Side-chain swaps in a minibinder for an ASCH domain

Our target is an ASCH domain-containing protein from Micrococcaceae.

Target sequence: MTVGIEAPRLKALTVKNPWAWAIINAGKNVENRSQPTSHRGTLYIHIAKRDDEAGHENEAIRQARAEASQAVRNHLQLQGYVLGTVEVVGCHHSSDCKTKDGYCSEWARPGFYHWELSQPRPLACPFPEVGKLNIWNLEATS

Starting minibinder sequence: QPTDAELDFAALKVLYHRLLEKVKEGRGAKISEKELSGLRKAIEEVEKSGSMEEALKAYRQYEKIERKVVKKR

The two are predicted to dock like this:
């Protein structure tokens, strides 16, 4: 017997650690992607199965890791988990990202679309999930 | 600012319904109706309280039940 309440369809994005962790815990406010997005609003951040190992050398990540509690540091070891949420507030290409002093953020890279992120929030408990490409629906029938 | 558990509540609803779909598929033989009802109540308490502590409790209950799901045939 169905419970009779409608499950929401949540938008999610799979990101490799440590970059996923950095979005939630290190102030990473730009996600670099080869394609733009029209999505605005809440985006659930899912940790990919594989790390980008070079990301652990990032200075802002190293500093945030050193300052984090052990529980938060342990999230860097997660694979295939939904970690938290962020708000997508804009999107522009790096060619439109002009300042005399560099890009819109220390996290922004040339040659990519910059997905602008704000209001990172950890979930009360990360939960395991199978990721998909691009923005995907986190829903009951996955 | 105190963070209400609104985003956790939304996620927990998805997880709960996913669990119900698995039970409908015949994968819930090890899961009692009392356990399902208790989880539903725990998720409702997250909404009522807006509490991250209640959200954590609901996730823990979900995890215990999810481990009882019989794998696909």
């Amino acid at each position: 017997m169905t419970v009779g309440i409608e499950a929401p369809r949540l938008k999610a994005l799979t990101v490799k650690n440590p970059w996923a962790w950095a979005i939630i815990n290190a102030g990473k406010n730009v996600e670099n992607r080869s394609q733009p997005t029209s999505h605005r609003g809440t985006l659930y951040i899912h940790i990919a199965k594989r790390d980008d190992e070079a990301g652990h050398e990032n200075e802002a990540i190293r500093q945030a890791r050193a300052e984090a509690s052990q529980a938060v540091r342990n999230h860097l070891q997660l694979q295939g988990y939904v970690l938290g949420t962020v708000e997508v507030v804009g999107c522009h290409h790096s060619s439109d990202c002009k300042t005399k002093d560099g890009y819109c953020s220390e996290w922004a890279r040339p040659g990519f679309y910059h997905w602008e992120l704000s209001q990172p929030r950890p979930l009360a408990c990360p939960f395991p999930e199978v990721g998909k490409l691009n923005i995907w629906n986190l829903e009951a029938t996955s | 600012q105190p963070t209400d558990a609104e985003l956790d509540f939304a996620a927990l609803k998805v997880l709960y319904h996913r669990l119900l779909e698995k039970v409908k598929e015949g994968r819930g033989a090890k899961i009692s109706e009392k356990e399902l009802s208790g989880l539903r109540k725990a998720i409702e308490e997250v909404e009522k309280s807006g509490s991250m502590e209640e959200a954590l409790k609901a996730y823990r209950q979900y995890e215990k039940i999810e481990r009882k799901v019989v794998k696909k045939r």

Every structure and outcome here comes from computational prediction, and none has been measured.

We begin with K57E and Y59Q, in the binder's third helix. Lys57 has no stable partner, while Tyr59 rests on the target's Ala124 and Cys125. The modeled swaps appear to impair binding relative to the starting design, which remains our reference, the best design so far. Glu57 finds no partner, Gln59 keeps only Cys125, and the binder's Met52 and Leu56 lose Ala124. A flexible amide may cover this target loop less well than a ring.

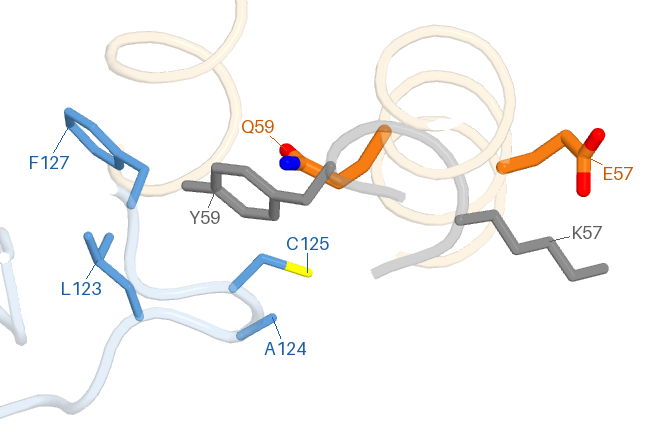
Y59Q and K57E near target Leu123, Ala124, Cys125 and Phe127, with old side chains gray, new ones orange and target residues blue. Dashes in these pictures mark polar contacts in a single prediction; some don't hold up in repeat predictions, and the text doesn't count them.

Now take L15M with E63I. Leu15, in the first helix, lies against the target's Phe127, and Glu63, in the third, only grazes its Cys125. Judged against the reference, the predicted effect is a large reduction in binding. Yet Met15 still meets Phe127, Ile63 still grazes Cys125, and the binder's Gln1 picks up the target's Glu87. These contacts do not explain the drop.

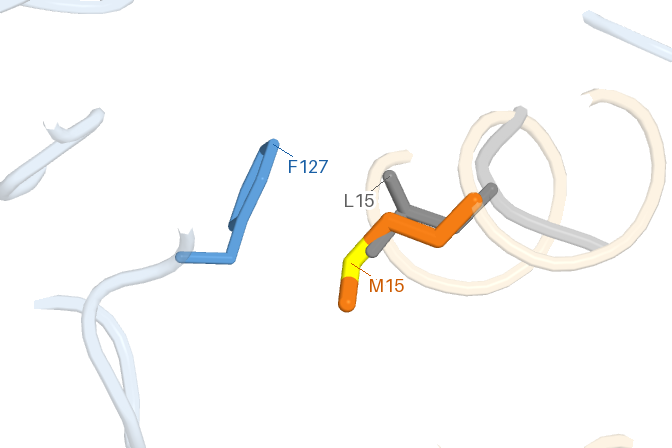
L15M beside target Phe127.

Next, L15W comes with R60I. Leu15 again starts on the target's Phe127, and Arg60 brushes its Cys125. The pair appears strongly detrimental to predicted binding. Trp15 keeps Phe127, but Ile60 has no stable partner, and the binder's Met52 and Leu56 leave the target's Ala124. Perhaps the bulky indole, or the loss of arginine, shifts how the third helix sits.

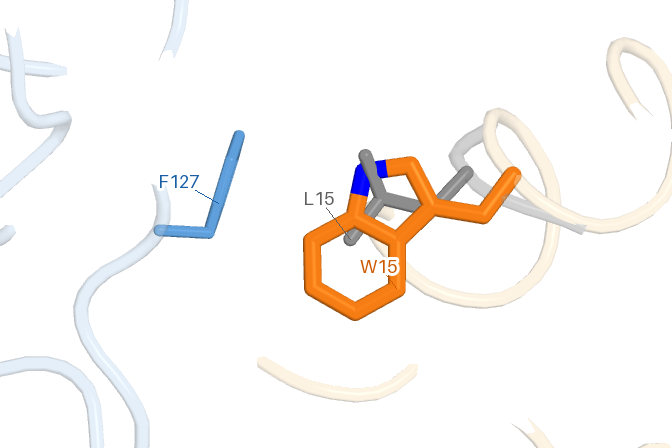
L15W beside target Phe127.

Consider A11E and L15E, which replace neighbors on one face of the first helix, both touching the target's Phe127. In the model, these swaps severely impair binding. No reliable bound arrangement emerges, so we cannot read new contacts. The likely difficulty is burying negative charges, which prefer water, against an aromatic ring.

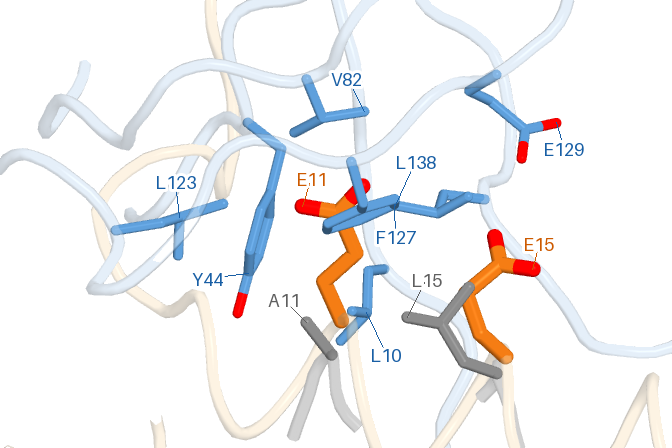
A11E and L15E laid onto the reference pose, near target Leu10, Leu123, Phe127 and Leu138.

Then we have D4R and L15S. Asp4 forms a salt bridge with the target's Arg121, and Leu15 covers its Phe127. The computed effect on binding is a steep reduction, and the binder cannot be placed with confidence. Arginine facing arginine could repel, and a small polar serine would leave Phe127 poorly covered. Either might be responsible.

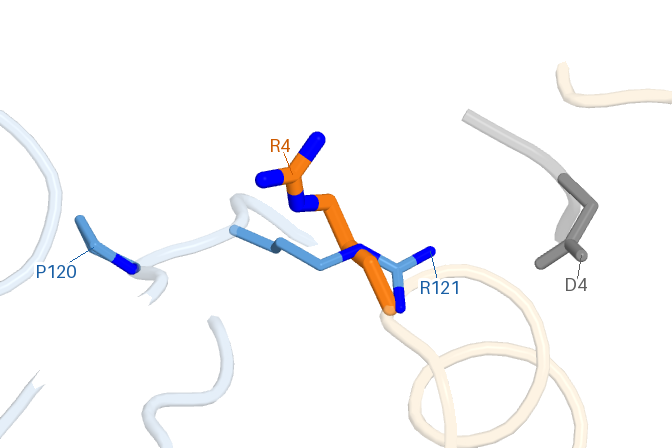
D4R laid onto the reference pose, near target Pro120 and Arg121.

Let us turn to D8K with L15V. Asp8 sits against the target's Leu123 and Ala124 and hydrogen bonds to the Ala124 backbone, while Leu15 meets its Phe127. This pair appears highly detrimental to predicted binding, and the pose is again uncertain. Lysine cannot accept a hydrogen bond as aspartate does, and valine is shorter than leucine and less comfortable in a helix, so both are plausible causes.

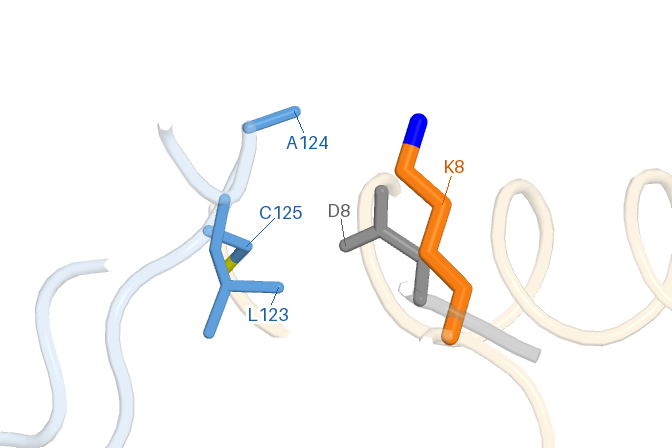
D8K near target Leu123, Ala124 and Cys125.

Here are D4L and R40F. Asp4 pairs with the target's Arg121, and Arg40, in the second helix, leans on its Val3. What the model gives us is impaired binding. Phe40 reaches the target's Ile5 as well as Val3, but Leu4 hardly meets Arg121, and the binder's Leu56 loses the target's Ala124. Leucine may be a poor neighbor for that charged group, though we cannot separate its effect from that of Phe40.

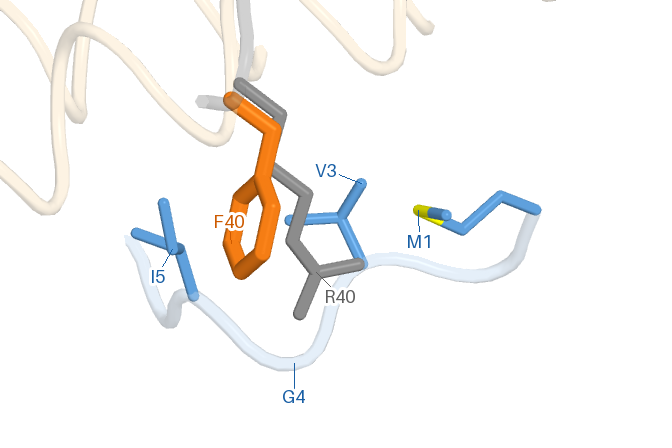
R40F near target Met1, Val3, Gly4 and Ile5.

The next design combines L7E and R18S. Leu7 lies on the target's Thr85 and Arg121, with a backbone hydrogen bond to Tyr44. Arg18 makes a salt bridge to the target's Glu129, hydrogen bonds to Ser142 and the Glu139 backbone, and rests on Ala140. Against the reference, predicted binding falls sharply, and no convincing pose is found. Glutamate probably suits the snug site of Leu7 badly, and serine is likely too short to reach the partners of Arg18.

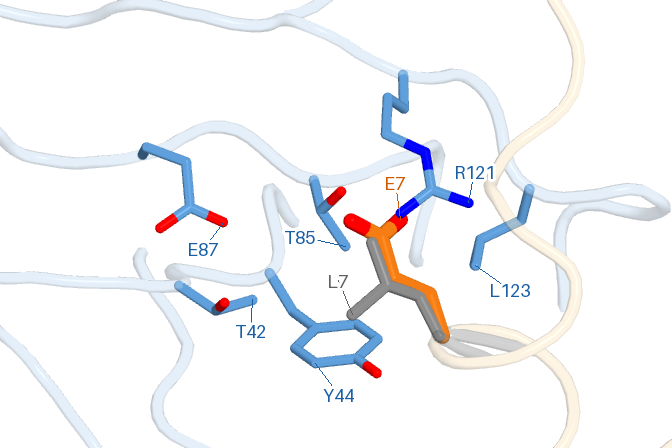
L7E laid onto the reference pose, near target Thr42, Tyr44, Thr85, Glu87 and Arg121.

Now look at A11G and L20Y. Ala11 touches the target's Phe127, while Leu20, farther along the first helix, has no regular partner. The swaps appear very detrimental to modeled binding. Tyr20 lies along the target's Met1, Thr2 and Val3, hydrogen bonding to the Met1 backbone, and the binder's His17 and Leu36 also gain contacts. But Gly11 only skims the target's Leu10 and Phe127, and the binder's Met52 and Tyr59 lose Ala124. Contacts with a presumably mobile chain end may not repay a lost methyl group and a looser helix.

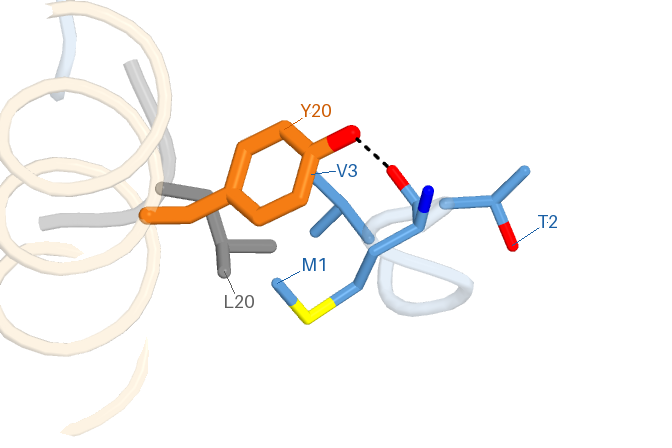
L20Y beside target Met1, Thr2 and Val3.

We move to L15Q and Y16F, where the old residues touch the target's Phe127 and Val3, respectively. As modeled, the change impairs binding. Gln15 stays on Phe127 and Phe16 moves to the target's Ile5, while the binder's Met52, Leu56 and Tyr59 all lose Ala124. Notice that this design suffers less than the one with methionine at 15, so hydrophobicity there cannot be the whole story.

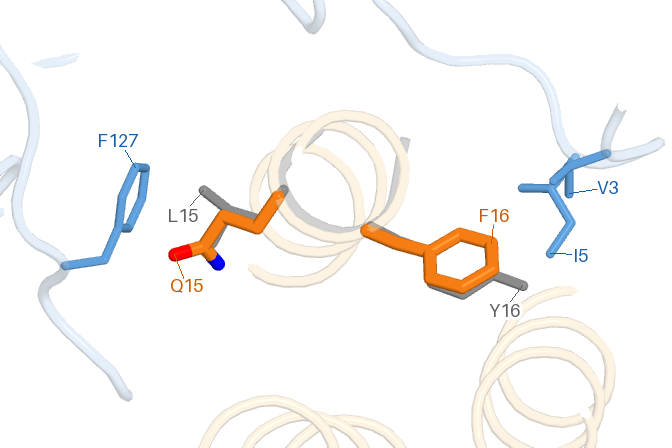
Y16F and L15Q near target Val3, Ile5 and Phe127.

Take K30G with A55L. Lys30 sits in a binder loop without a lasting target contact, and Ala55, in the third helix, just reaches the target's Ala124. The predicted effect is neutral, and we keep the reference. Neither new residue holds a partner. The binder's Asp8 gains a hydrogen bond to the target's Cys125 backbone, while Leu56 and Tyr59 lose Ala124. Losing some contact with Ala124, then, need not be costly.

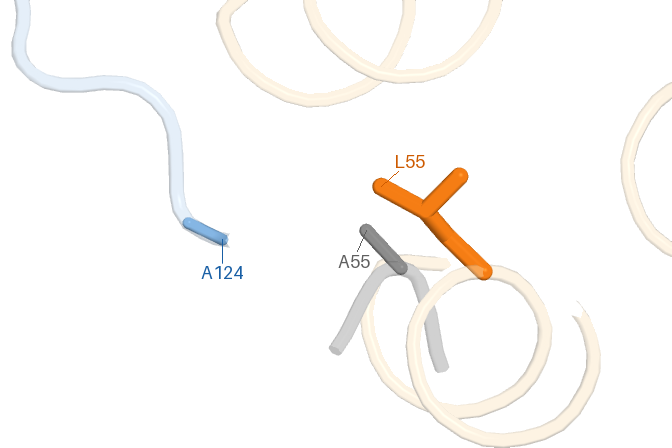
A55L near target Ala124.

Next come Y16P and Y59W. Tyr16 touches the target's Val3, and Tyr59 its Ala124 and Cys125. The combination appears deeply detrimental to predicted binding, and the model settles on no trustworthy pose. Proline lacks the backbone hydrogen that a helix needs, so it may disrupt the first helix, though the larger ring at 59 could contribute too.

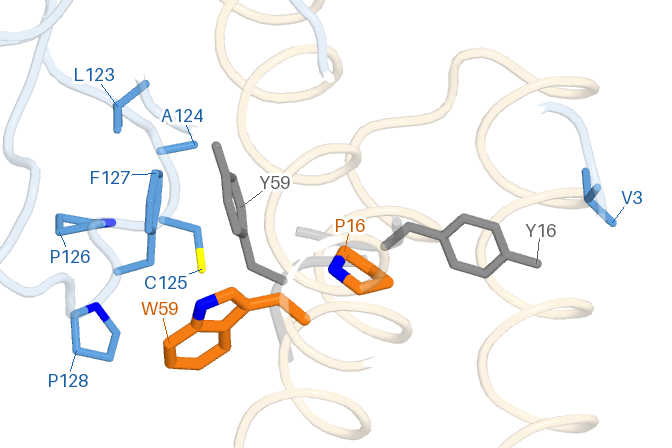
Y59W and Y16P near target Val3 and the stretch from Leu123 to Pro128.

Now we model L20E and L56V. Leu20 has no stable partner, and Leu56 rests on the target's Ala124. The swaps appear to leave predicted binding essentially unaffected, so the reference stands. Glu20 remains unengaged, and Val56 shifts to the target's Cys125. The charge at 20 can presumably stay in water, and valine seems an adequate nonpolar substitute at 56.

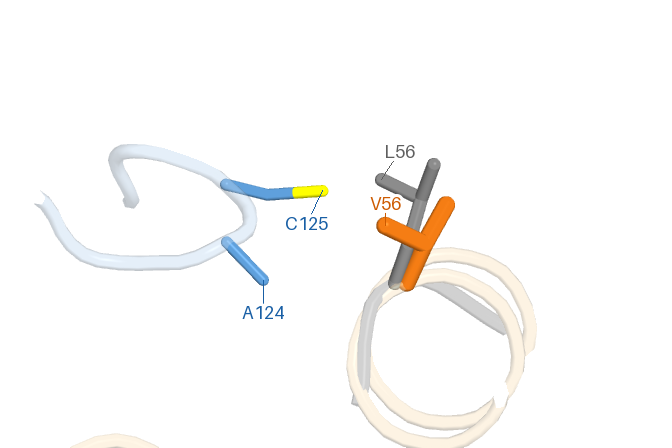
L56V near target Ala124 and Cys125.

Consider H17F and R18Q, in the first helix. His17 touches the target's Ile5 and Ala7 and hydrogen bonds to the Ile5 backbone. Arg18 has its salt bridge to the target's Glu129 and contacts with Glu139, Ala140 and Ser142. The predicted effect is an improvement, and this design becomes the reference. Phe17 spreads over the target's Val3, Glu6 and Ala7. Gln18 gives up Ser142 but hydrogen bonds to Glu129 and the Glu139 backbone, and keeps Ala140. The binder's Phe9 and Glu21 also gain the target's Met1 and Thr141, respectively. A nonpolar ring may suit this largely nonpolar segment while glutamine preserves much of the polar network, but the credit belongs to the pair.

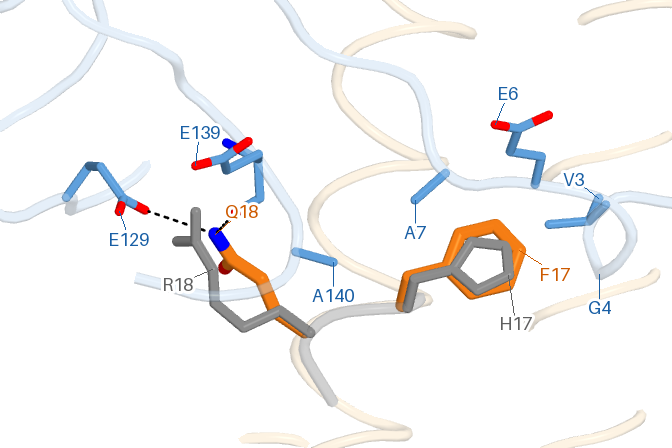
H17F and R18Q near target Val3, Glu6, Ala7, Glu129, Glu139 and Ala140.

On that background we try D4S and A55F. Asp4 has its salt bridge to the target's Arg121, and Ala55 grazes its Ala124. These swaps appear inconsequential for predicted binding and are not carried forward. Ser4 hydrogen bonds to Arg121, Phe55 meets the target's Cys125, and the binder's Ile43 reaches its Ile5. Meanwhile the binder's Phe9 loses Met1, and Met52 and Tyr59 lose Ala124. Gains and losses may simply cancel.

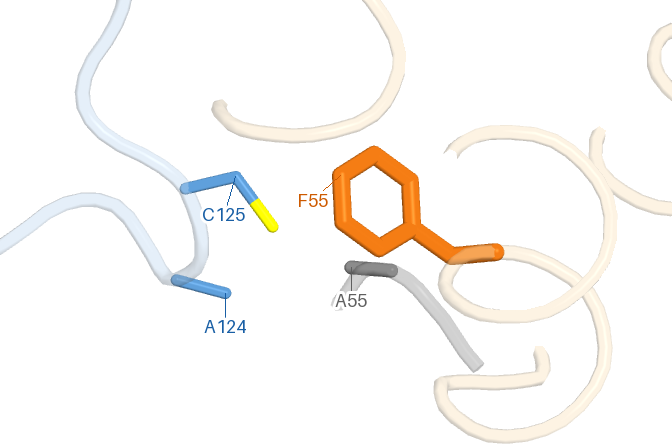
A55F near target Ala124 and Cys125.

Here D4S is paired with K13L. Asp4 again starts bridged to the target's Arg121, while Lys13, in the first helix, lies against its Val3 and Pro8. This change appears to enhance modeled binding, and the design becomes our reference. Ser4 only brushes Arg121, Leu13 keeps just Pro8, and the binder's Phe9 loses the target's Met1, so added contacts are not the explanation. Leucine may suit the nonpolar proline ring better than a charged lysine does. The previous neutral result with D4S points toward K13L, although neither swap is tested alone.

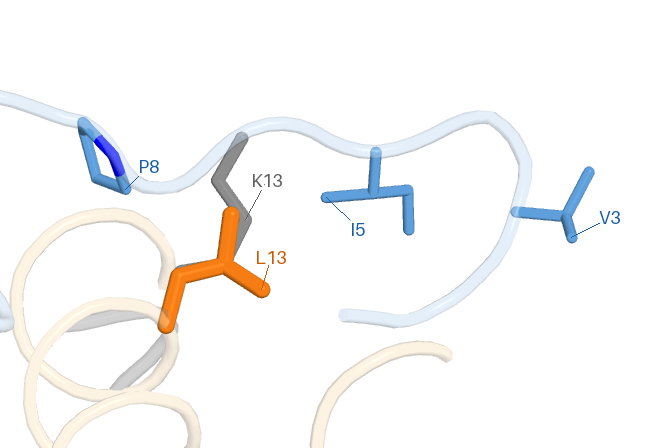
K13L near target Val3, Ile5 and Pro8.

Now take L7V and E21R. In this reference, Leu7 touches the target's Thr42, Thr85 and Arg121 and has its backbone hydrogen bond to Tyr44, while Glu21 rests on the target's Thr141. The computed effect is neutral, and the reference stays. Val7 loses only Thr42 and Arg21 keeps Thr141, though the binder's Gln18 drops its bond to the target's Glu129. A smaller nonpolar residue seems tolerable at 7, and the contact at 21 may depend little on charge.

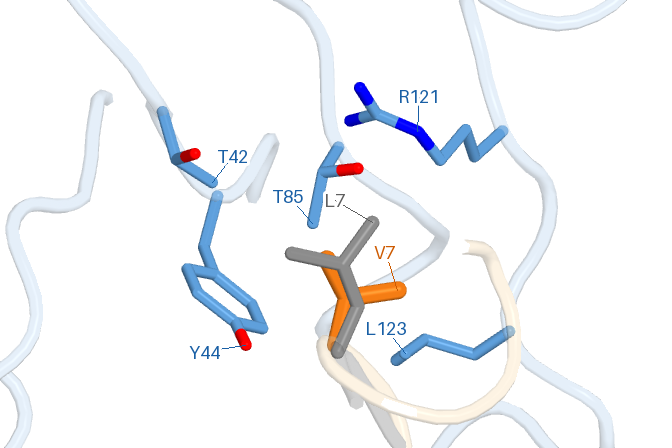
L7V near target Thr42, Tyr44, Thr85, Arg121 and Leu123.

We turn to Y59R and E63D. Tyr59 now covers the target's Ala124, Cys125 and Phe127, and Glu63 skims its Cys125 and Pro126. The pair appears detrimental to predicted binding. Arg59 hydrogen bonds to the backbone of Cys125 and Pro126 and still touches Cys125 and Phe127, but loses Ala124, while Asp63 has no stable partner. New hydrogen bonds may not make up for the fit of tyrosine, since a charged group must shed water to form them.

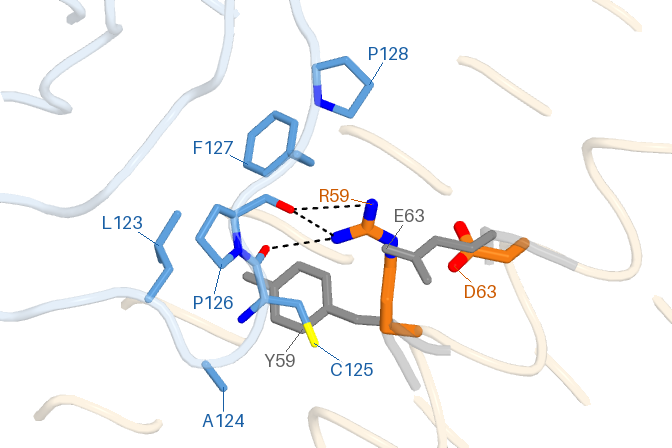
Y59R and E63D beside the target stretch from Leu123 to Pro128.

Then there are Y16W and A55M. Tyr16 has no consistent partner in this reference, and Ala55 just reaches the target's Ala124. In the model, the swaps impair binding. Trp16 remains unengaged and Met55 still grazes Ala124, but the binder's Phe17 loses the target's Ile5, and Tyr59 loses Ala124. The cost may be indirect, and these contacts do not tell us which swap causes it.

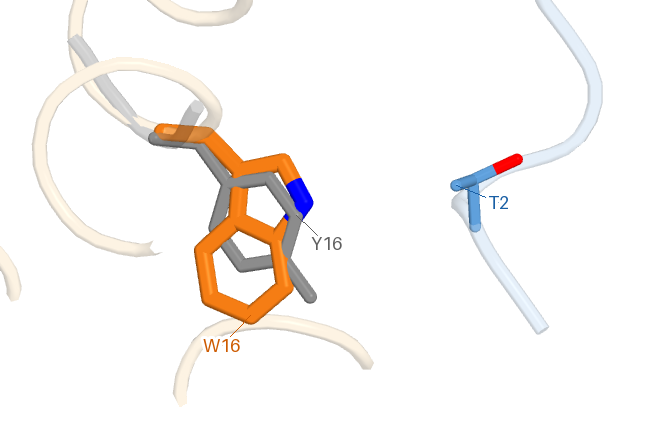
Y16W near target Thr2.

The best design overall therefore carries D4S, K13L, H17F and R18Q. Its modeled interface is confident, and its predicted binding is far better than that of the starting design.

Final minibinder sequence: QPTSAELDFAALLVLYFQLLEKVKEGRGAKISEKELSGLRKAIEEVEKSGSMEEALKAYRQYEKIERKVVKKR

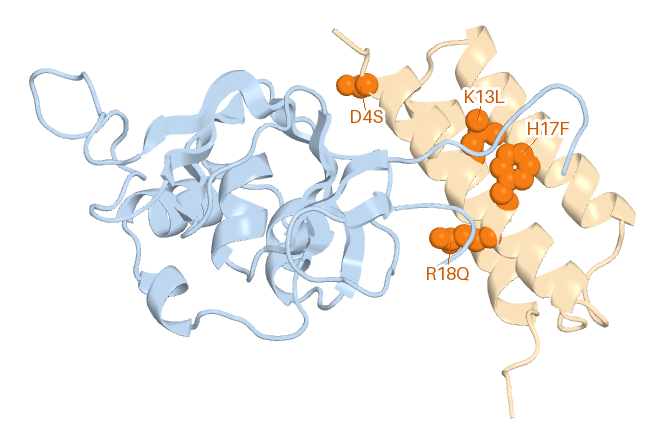
The final complex, with the target pale blue, the binder pale orange and side chains that differ from the start as orange spheres.

So what does this target want? The predictions favor a first helix with a largely nonpolar face. That means leucine or valine at 7 against the target's Thr85 and Arg121, and Ala11 and Leu15 against its Phe127. Every design replacing Ala11 or Leu15 fares worse, though always with a second swap present. The binder's Ala10 and Val14, never varied, cover the target's Leu10, with Val14 also reaching Pro8, Leu138 and Glu139.

Toward the target's N-terminal segment, the favored design has leucine at 13 and phenylalanine at 17. Its polar anchors are Asp8, bonded to the target's Ala124 backbone, and Gln18, which reaches the target's Glu129 and Glu139. Serine can serve at 4, so the starting salt bridges look dispensable. In the third helix, the predictions favor keeping Tyr59 over the target loop from Ala124 to Phe127, with Met52 alongside.

They argue against negative charge at binder positions 7, 11 and 15, positive charge at 4 and 8, and glycine or proline within the first helix, with the caution that all these swaps came in pairs. And they give us little reason to add bulk at the edges merely to collect more contacts.